Side-chain recognition between a helical minibinder and a MarR family regulator

The target was a MarR family transcriptional regulator from Actinomycetes: MSEEEPVRWLGEDELRAWINLAKVLLTLPGALESQLLRDADLTLLGYLILARLSAVPGESLRMSEIAEMANGSLPRISHAVARLEDRGWVTREVCTGQGRRFTTATLTEAGRAHLAAAAPAHVTTVRRLVTDPLGEDFVRVGRAVERIVEALGLPTEILKPE

The starting design was a 93-residue minibinder: SMLDEMYAVYDEANAFRLKVRAGINMSDAKLEARLSYHIPQIEKILVAAQAYLDKYGPKLPEELYKDLIIAQDARYDTLDEHKAHRAAARARQ

Modelled complex:
Amino acid sequence: MSEEEPVRWLGEDELRAWINLAKVLLTLPGALESQLLRDADLTLLGYLILARLSAVPGESLRMSEIAEMANGSLPRISHAVARLEDRGWVTREVCTGQGRRFTTATLTEAGRAHLAAAAPAHVTTVRRLVTDPLGEDFVRVGRAVERIVEALGLPTEILKPE
Amino acid sequence: SMLDEMYAVYDEANAFRLKVRAGINMSDAKLEARLSYHIPQIEKILVAAQAYLDKYGPKLPEELYKDLIIAQDARYDTLDEHKAHRAAARARQ
Repeated sequence: MSEEEPVRWLGEDELRAWINLAKVLLTLPGALESQLLRDADLTLLGYLILARLSAVPGESLRMSEIAEMANGSLPRISHAVARLEDRGWVTREVCTGQGRRFTTATLTEAGRAHLAAAAPAHVTTVRRLVTDPLGEDFVRVGRAVERIVEALGLPTEILKPE
Repeated sequence: SMLDEMYAVYDEANAFRLKVRAGINMSDAKLEARLSYHIPQIEKILVAAQAYLDKYGPKLPEELYKDLIIAQDARYDTLDEHKAHRAAARARQ
């Protein structure tokens, strides 16, 4: 926002929509994490890391690539991956490629099995809290939210764009 | 301290790349100038951190070594992204 421009206050309809979004932002992550902790002994971030690893070739990523999930917060991702490694669900290895060293995180067989066991209940929860209430609107809302993701400087291209 | 200043400059560069991803409203000439300012700053901390890793890396606790390697790899990613944005800005001019 320009330092000399007047404030572009939200109109009545915009404010109503924003308040609803703010309620979701304040409550949905906790609801999802409570379900994951109860059913799978996973944090939300831990689940998403396992899921991301399972979706890529070799089920392995550089730690810096995983950190993109948390807007480049390496301490947060390093801590989360360390917890997954303690449980035997991920392993970390220092590798060398083209004269550079990097650390990879790789999904283990136990991690793959744990994710597979955890996923049905988690998907059911996502369906109940998010996709079913939105119905046919869910995909359209997801596409609209991509513009917010881009405005936050977050990657939208974990999978190649169409 | 001097190390604190180096890391503060790196944090500035890292924050700037996120703004570029988000669609910074800046001319290509100004964008190039800002990226050209940051690139040597990132290179400087890469060199200093690599020297530390080369000297002390084999002696570090395994978890600390892994974390330092993670941080170094992320700095290479930031540098590569800066260079890519600079090349694109130059091509548009």

The site on the target combined helical residues, including Ser64, Glu68, Leu74 and Ser78, with strand residues Arg62, Arg92 and Arg100 to Thr103, and loops at Asn71 and Gly153. The binder approached mainly through its third helix, with help from the first and second. All structures and outcomes here were computed by structure prediction, and none was confirmed by experiment.

The first trial, Asn14Tyr, was predicted to reduce binding. Binder Asn14, in the first helix, had no stable partner, and the variant could not be placed reliably on the target, so contacts offered no explanation. The starting sequence remained the working design.

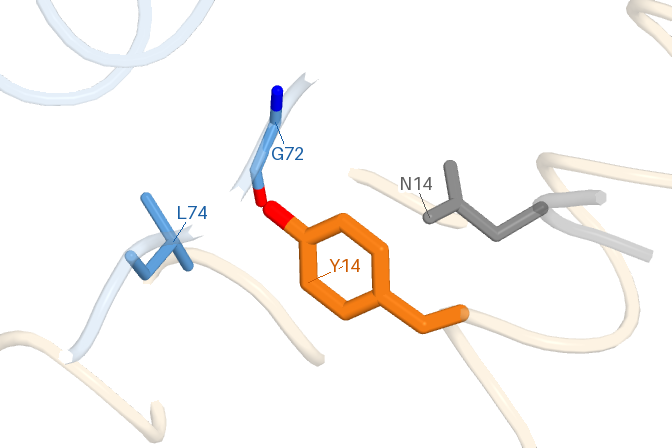
Asn14Tyr overlaid on the earlier pose near target Gly72 and Leu74, with the old side chain gray, the new one orange and target residues blue. Dashes in these pictures mark polar contacts in a single prediction; the text counts only contacts that most of the models share.

When Tyr65Leu, Ile70Val and Ala71Leu were introduced into the third helix, predicted binding declined and the pose became uncertain. Binder Tyr65 had hydrogen-bonded to target Arg101, Ile70 had rested against target Met63, Leu74 and Thr103, and Ala71 had grazed target Leu74. A lost hydroxyl, a shorter anchor or crowding could each have contributed.

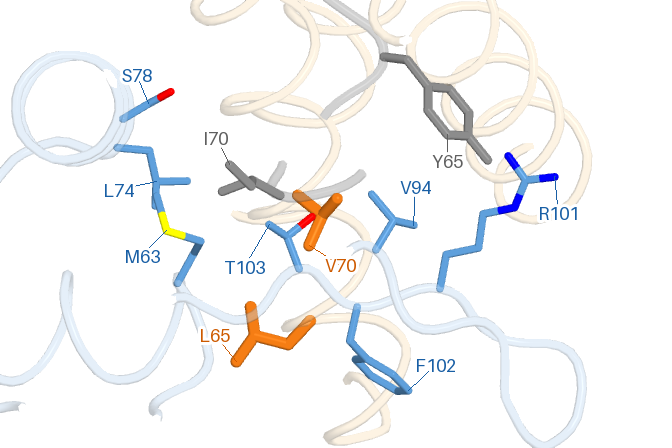
Ile70Val and Tyr65Leu with target Met63, Leu74, Arg101 and Thr103.

Taken alone, Ala74Phe was expected to bind about as tightly as the working design. The binder's alanine had only brushed target Ser64 and Leu74, whereas the ring lay against Ser64. Small contacts appeared elsewhere, including binder Tyr10 with target Leu74. There seemed to be room for bulk but little reward, and alanine stayed.

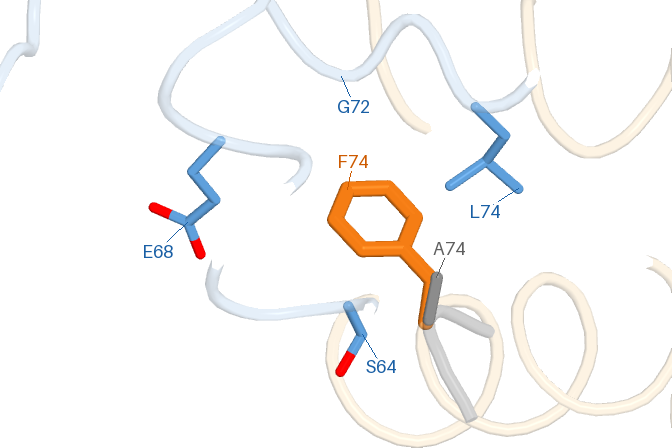
Ala74Phe with target Ser64, Glu68, Gly72 and Leu74.

The predicted affinity conferred by Leu18Asp, Arg21His and Asp54Glu trailed that of the working design, and no dependable pose emerged. Binder Leu18 had skimmed target Asn71 and Gly153, while Arg21 and Asp54 had formed salt bridges with target Glu68 and Arg101, respectively. Altered charge or reach might have upset these pairings.

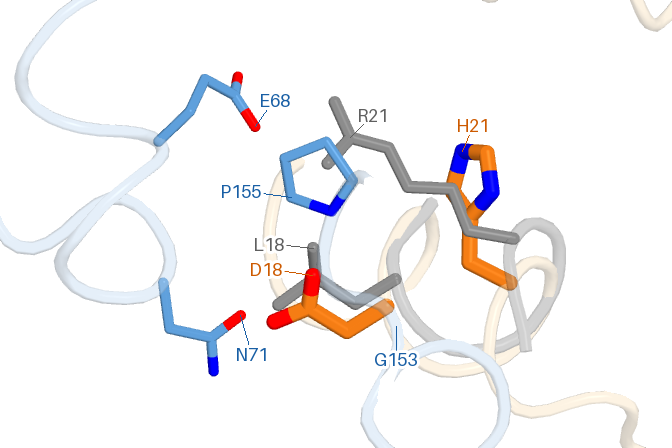
Arg21His and Leu18Asp overlaid on the earlier pose near target Glu68, Asn71 and Gly153.

The model suggested that Arg21Asp left affinity lower than before, with the placement unresolved. The binder's arginine had reached from the first helix to target Glu68 and Gly153. Aspartate, like histidine, lacks that length, and it would also bring negative charge toward a glutamate.

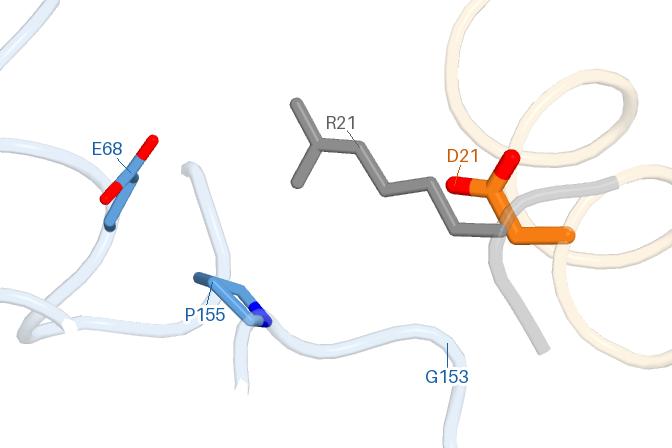
Arg21Asp with target Glu68, Gly153 and Pro155.

For Tyr76Asn, the prediction was enhanced binding. Both side chains lay against target Arg100 from the third helix, so the ring appeared dispensable. Binder Tyr10 gained contact with target Leu74 as binder Ile70 lost it, suggesting a small resettling of the interface. This variant became the working design.

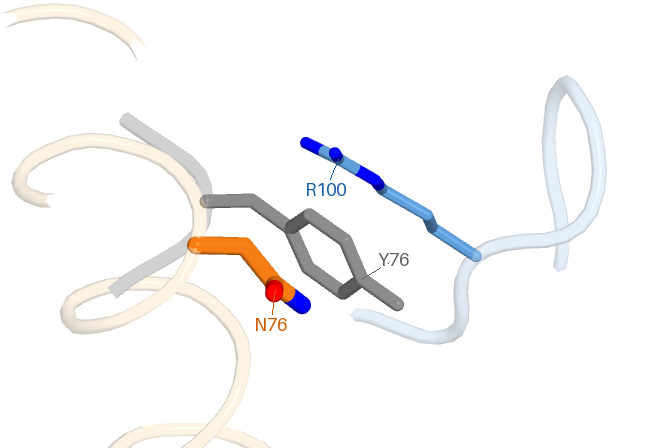
Tyr76Asn beside target Arg100.

With Tyr65His and Ala74Pro introduced, predicted binding fell sharply and the complex was poorly defined. Binder Tyr65 had by then been touching target Val94 as well as bonding to Arg101, and binder Ala74 had sat against target Leu74. Histidine shortens the reach and proline disrupts helices, so either could have been responsible.

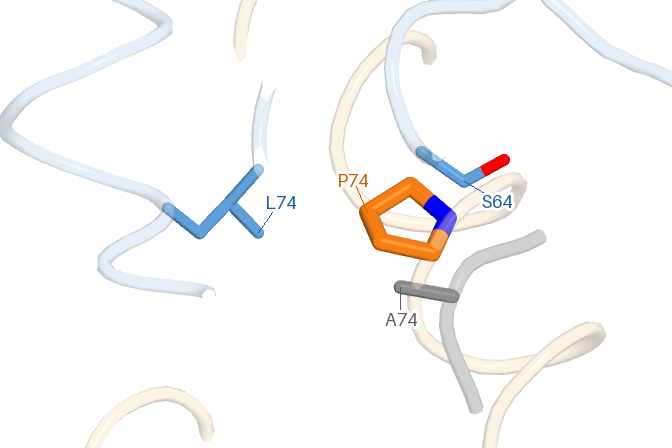
Ala74Pro with target Ser64 and Leu74.

The variant combining Gln50His, Tyr65Phe and Asp80Glu was expected to bind far less tightly, and it had no trustworthy pose. Binder Gln50, in the second helix, had lightly met target Arg101. Phenylalanine lacks the hydroxyl with which Tyr65 could bond to that arginine, and glutamate lengthens the acid that had paired with target Arg100. Their individual effects remained unknown.

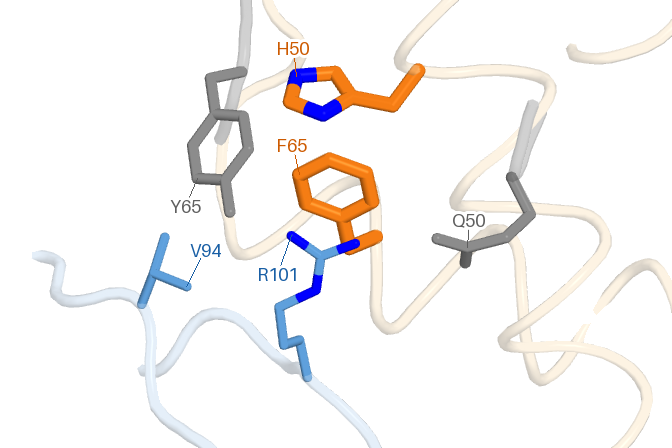
Gln50His and Tyr65Phe overlaid on the earlier pose near target Val94 and Arg101.

The computed affinity with Ala74Gln fell short of the working design's. Glutamine kept the contact with target Leu74, which regained binder Ile70 but lost binder Tyr10. Since phenylalanine had been tolerated, the likelier difficulty was a polar amide beside a hydrophobic residue, rather than size.

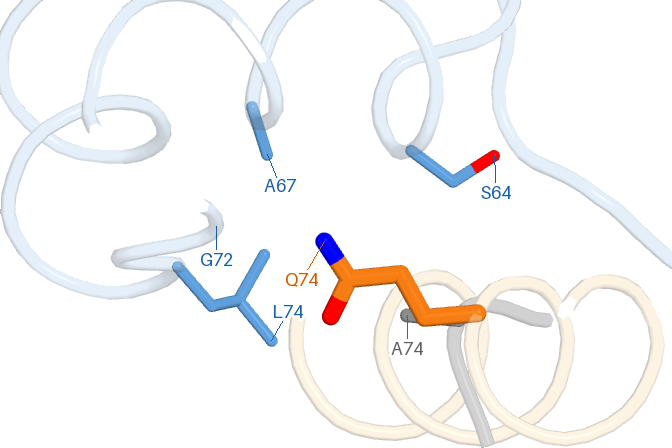
Ala74Gln with target Ser64, Ala67, Gly72 and Leu74.

The model suggested that Asp11Asn left affinity about where it was. The binder's aspartate, in the first helix, had no lasting partner, and asparagine only grazed target Gly72. Charge seemed unimportant at this margin, and the substitution was not kept.

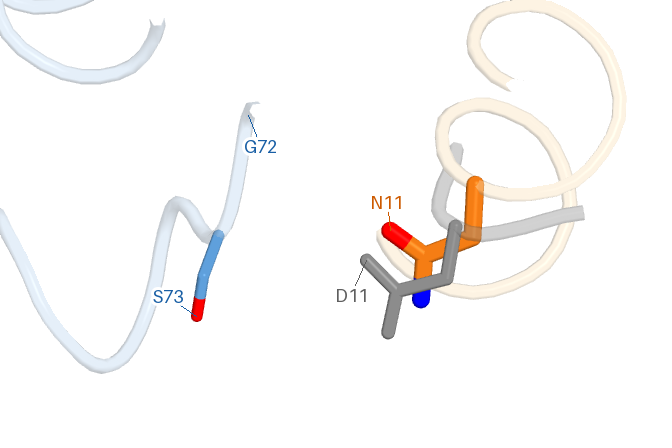
Asp11Asn with target Gly72 and Ser73.

Asp73Glu with Asp80Asn was predicted to reduce binding greatly, leaving the pose in doubt. Binder Asp73 had formed a salt bridge with target Arg62, hydrogen-bonded to Ser64 and touched Phe102, while binder Asp80 had paired with target Arg100. Lengthening one acid and neutralizing the other plausibly spoiled the match to this basic surface.

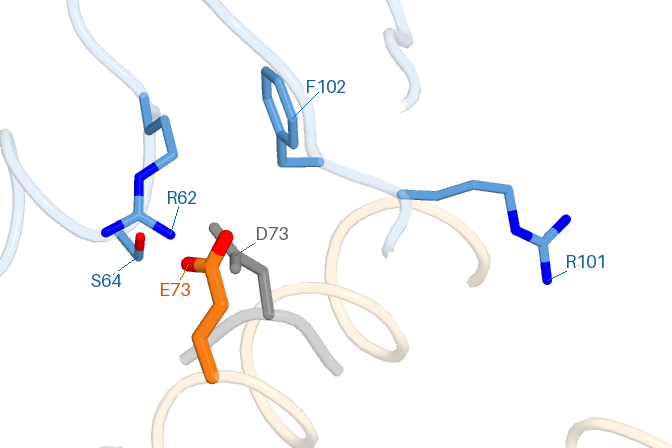
Asp73Glu overlaid on the earlier pose near target Arg62, Ser64 and Phe102.

When Ile69Phe was introduced, predicted binding dropped steeply and no reliable arrangement was found. Binder Ile69 had nestled against target Arg101 and Phe102. Both side chains are hydrophobic, so the result suggested a shape requirement that the larger, rigid ring could not meet.

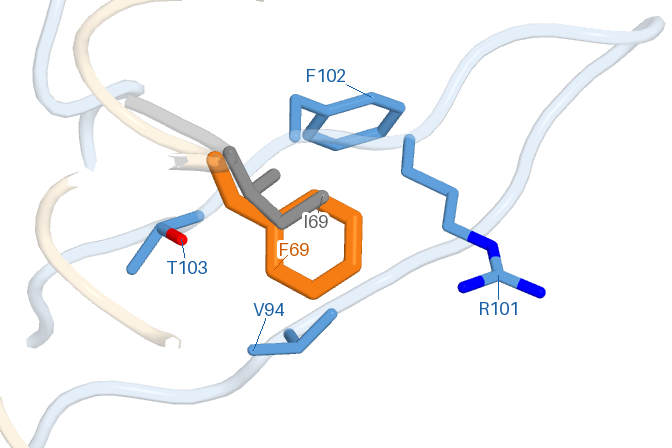
Ile69Phe with target Val94, Arg101, Phe102 and Thr103.

On its own, Lys66Arg was expected to bind about as tightly as the working design. Arginine preserved the backbone hydrogen bond to target Thr103 and leaned against that residue, but still held a positive charge beside target Arg92. The likely repulsion persisted, and lysine was retained.

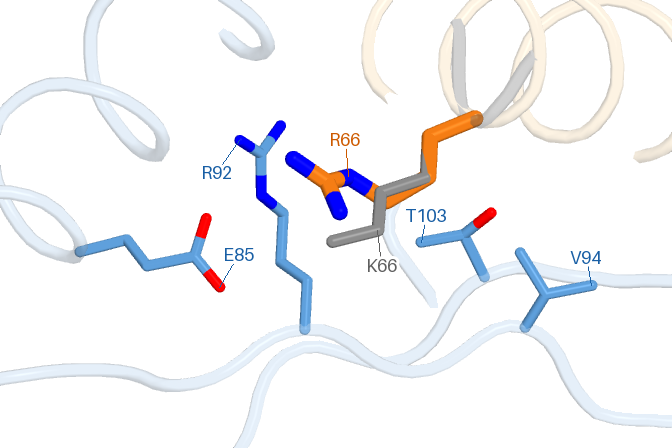
Lys66Arg with target Glu85, Arg92, Val94 and Thr103.

The predicted affinity conferred by Tyr10His, Ala22Gly and Lys66Ile exceeded that of the working design. Binder His10 kept the contact with target Leu74 and added a hydrogen bond to the Gly72 backbone. Gly22 only skirted target Glu150, Ala151 and Gly153, where alanine had pressed against Ala151. Ile66 removed the like charge beside target Arg92, though the bond to Thr103 went too. Binder Asn14 also gained a hydrogen bond to the target's Asn71 backbone. No single substitution could be credited, and all three were carried forward.

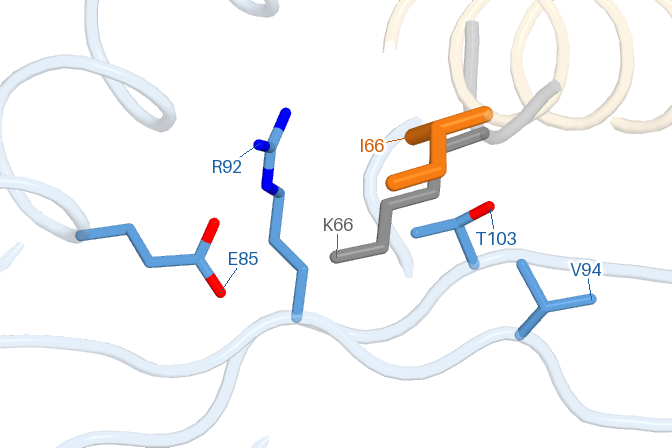
Lys66Ile with target Glu85, Arg92, Val94 and Thr103.

The model suggested that Asn76Gln left affinity essentially unchanged. The longer amide still lay along target Arg100, and binder Asp73 and Asp77 gained salt bridges to that arginine without evident benefit. Either amide seemed adequate, and asparagine stayed.

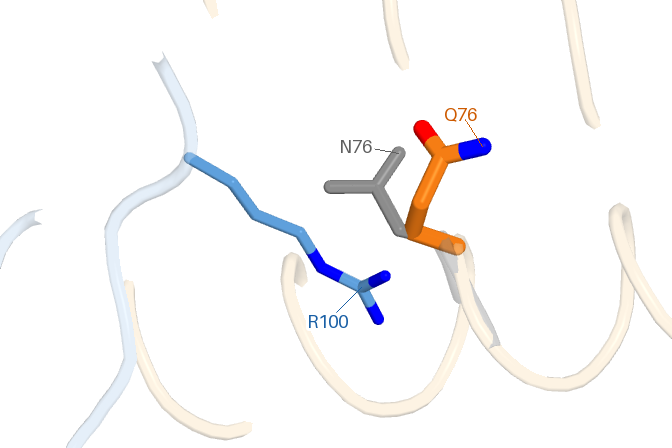
Asn76Gln beside target Arg100.

Asn14Tyr, tried again in the current working design, was predicted to make little difference. The ring covered target Asn71 and Gly72 in place of the hydrogen bond to the Asn71 backbone, apparently an even exchange. It was not adopted, but the contrast with the first trial suggested that its effect depended on the surrounding sequence.

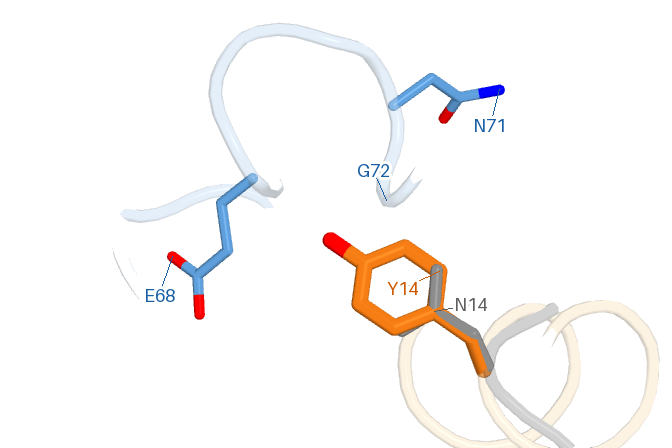
Asn14Tyr with target Glu68, Asn71 and Gly72.

When Asn14Tyr and Arg75Leu were introduced together, predicted binding improved greatly. Binder Tyr14 again covered target Asn71 and Gly72, and binder Arg21 lost its salt bridge to target Glu68. Comparison with the preceding trial pointed to Arg75Leu, at least alongside Tyr14. Yet binder position 75 made no stable target contact before or after, so contacts did not explain the gain. Leucine may have steadied the binder's fold, or removed an unhelpful charge near a basic site. Both substitutions entered the working design.

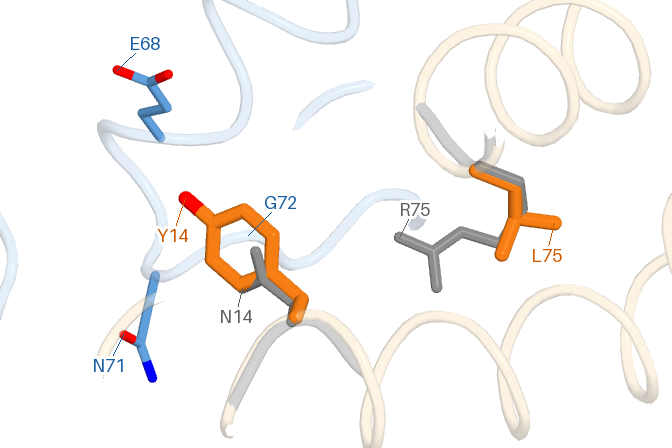
Asn14Tyr and Arg75Leu with target Glu68, Asn71 and Gly72.

Taken alone, Gly22Leu was expected to bind less tightly than the working design. Where the binder's glycine had made glancing contacts, leucine pressed against target Leu152 and Gly153. Binder Arg21 recovered target Glu68 but lost Gly153, suggesting that the bulk shifted the first helix unfavorably. Glycine was kept.

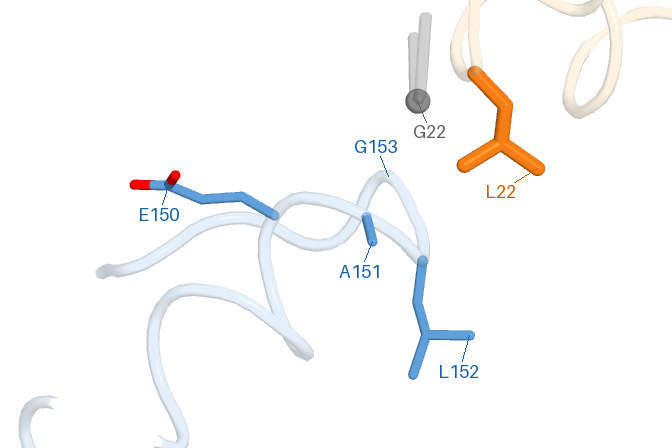
Gly22Leu with target Glu150, Ala151, Leu152 and Gly153.

The best design overall carried Tyr10His, Asn14Tyr, Ala22Gly, Lys66Ile, Arg75Leu and Tyr76Asn. It had a confidently modelled interface and was predicted to bind far better than the starting design: SMLDEMYAVHDEAYAFRLKVRGGINMSDAKLEARLSYHIPQIEKILVAAQAYLDKYGPKLPEELYIDLIIAQDALNDTLDEHKAHRAAARARQ

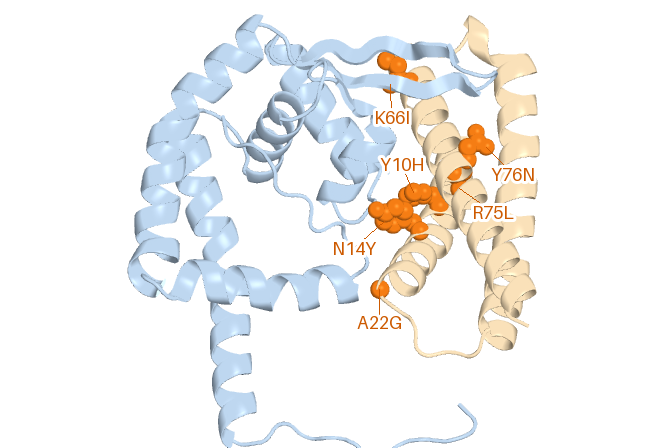
The final complex, with the target pale blue, the binder pale orange and side chains differing from the start shown as orange spheres.

The predictions favored a third helix that answered the target's arginines with acids: binder Asp73 and Asp77 at target Arg62 and Ser64, Asp80 at target Arg100, and Glu63 at target Arg92. Between them, binder Asp67 hydrogen-bonded to target Ser78, Tyr65 bonded to target Arg101, and the branched Ile69 and Ile70 fitted against target Phe102 and Met63, respectively. Binder position 74 suited a nonpolar residue and position 76 an amide, while uncharged residues at 66 and 75 were favored in combination with other changes. In the first helix, the preferred design set Tyr7, His10 and Tyr14 along the target's Asn71 to Pro75 segment, kept the long Arg21 near target Gly153, and left position 22 small.

The predictions argued against phenylalanine at binder position 69, aspartate at 21, glutamine at 74 and leucine at 22. Combinations that altered Tyr65, Asp73 or Asp80 also fared poorly, even when the replacements were chemically similar. Additional contacts alone were no assurance of better predicted binding.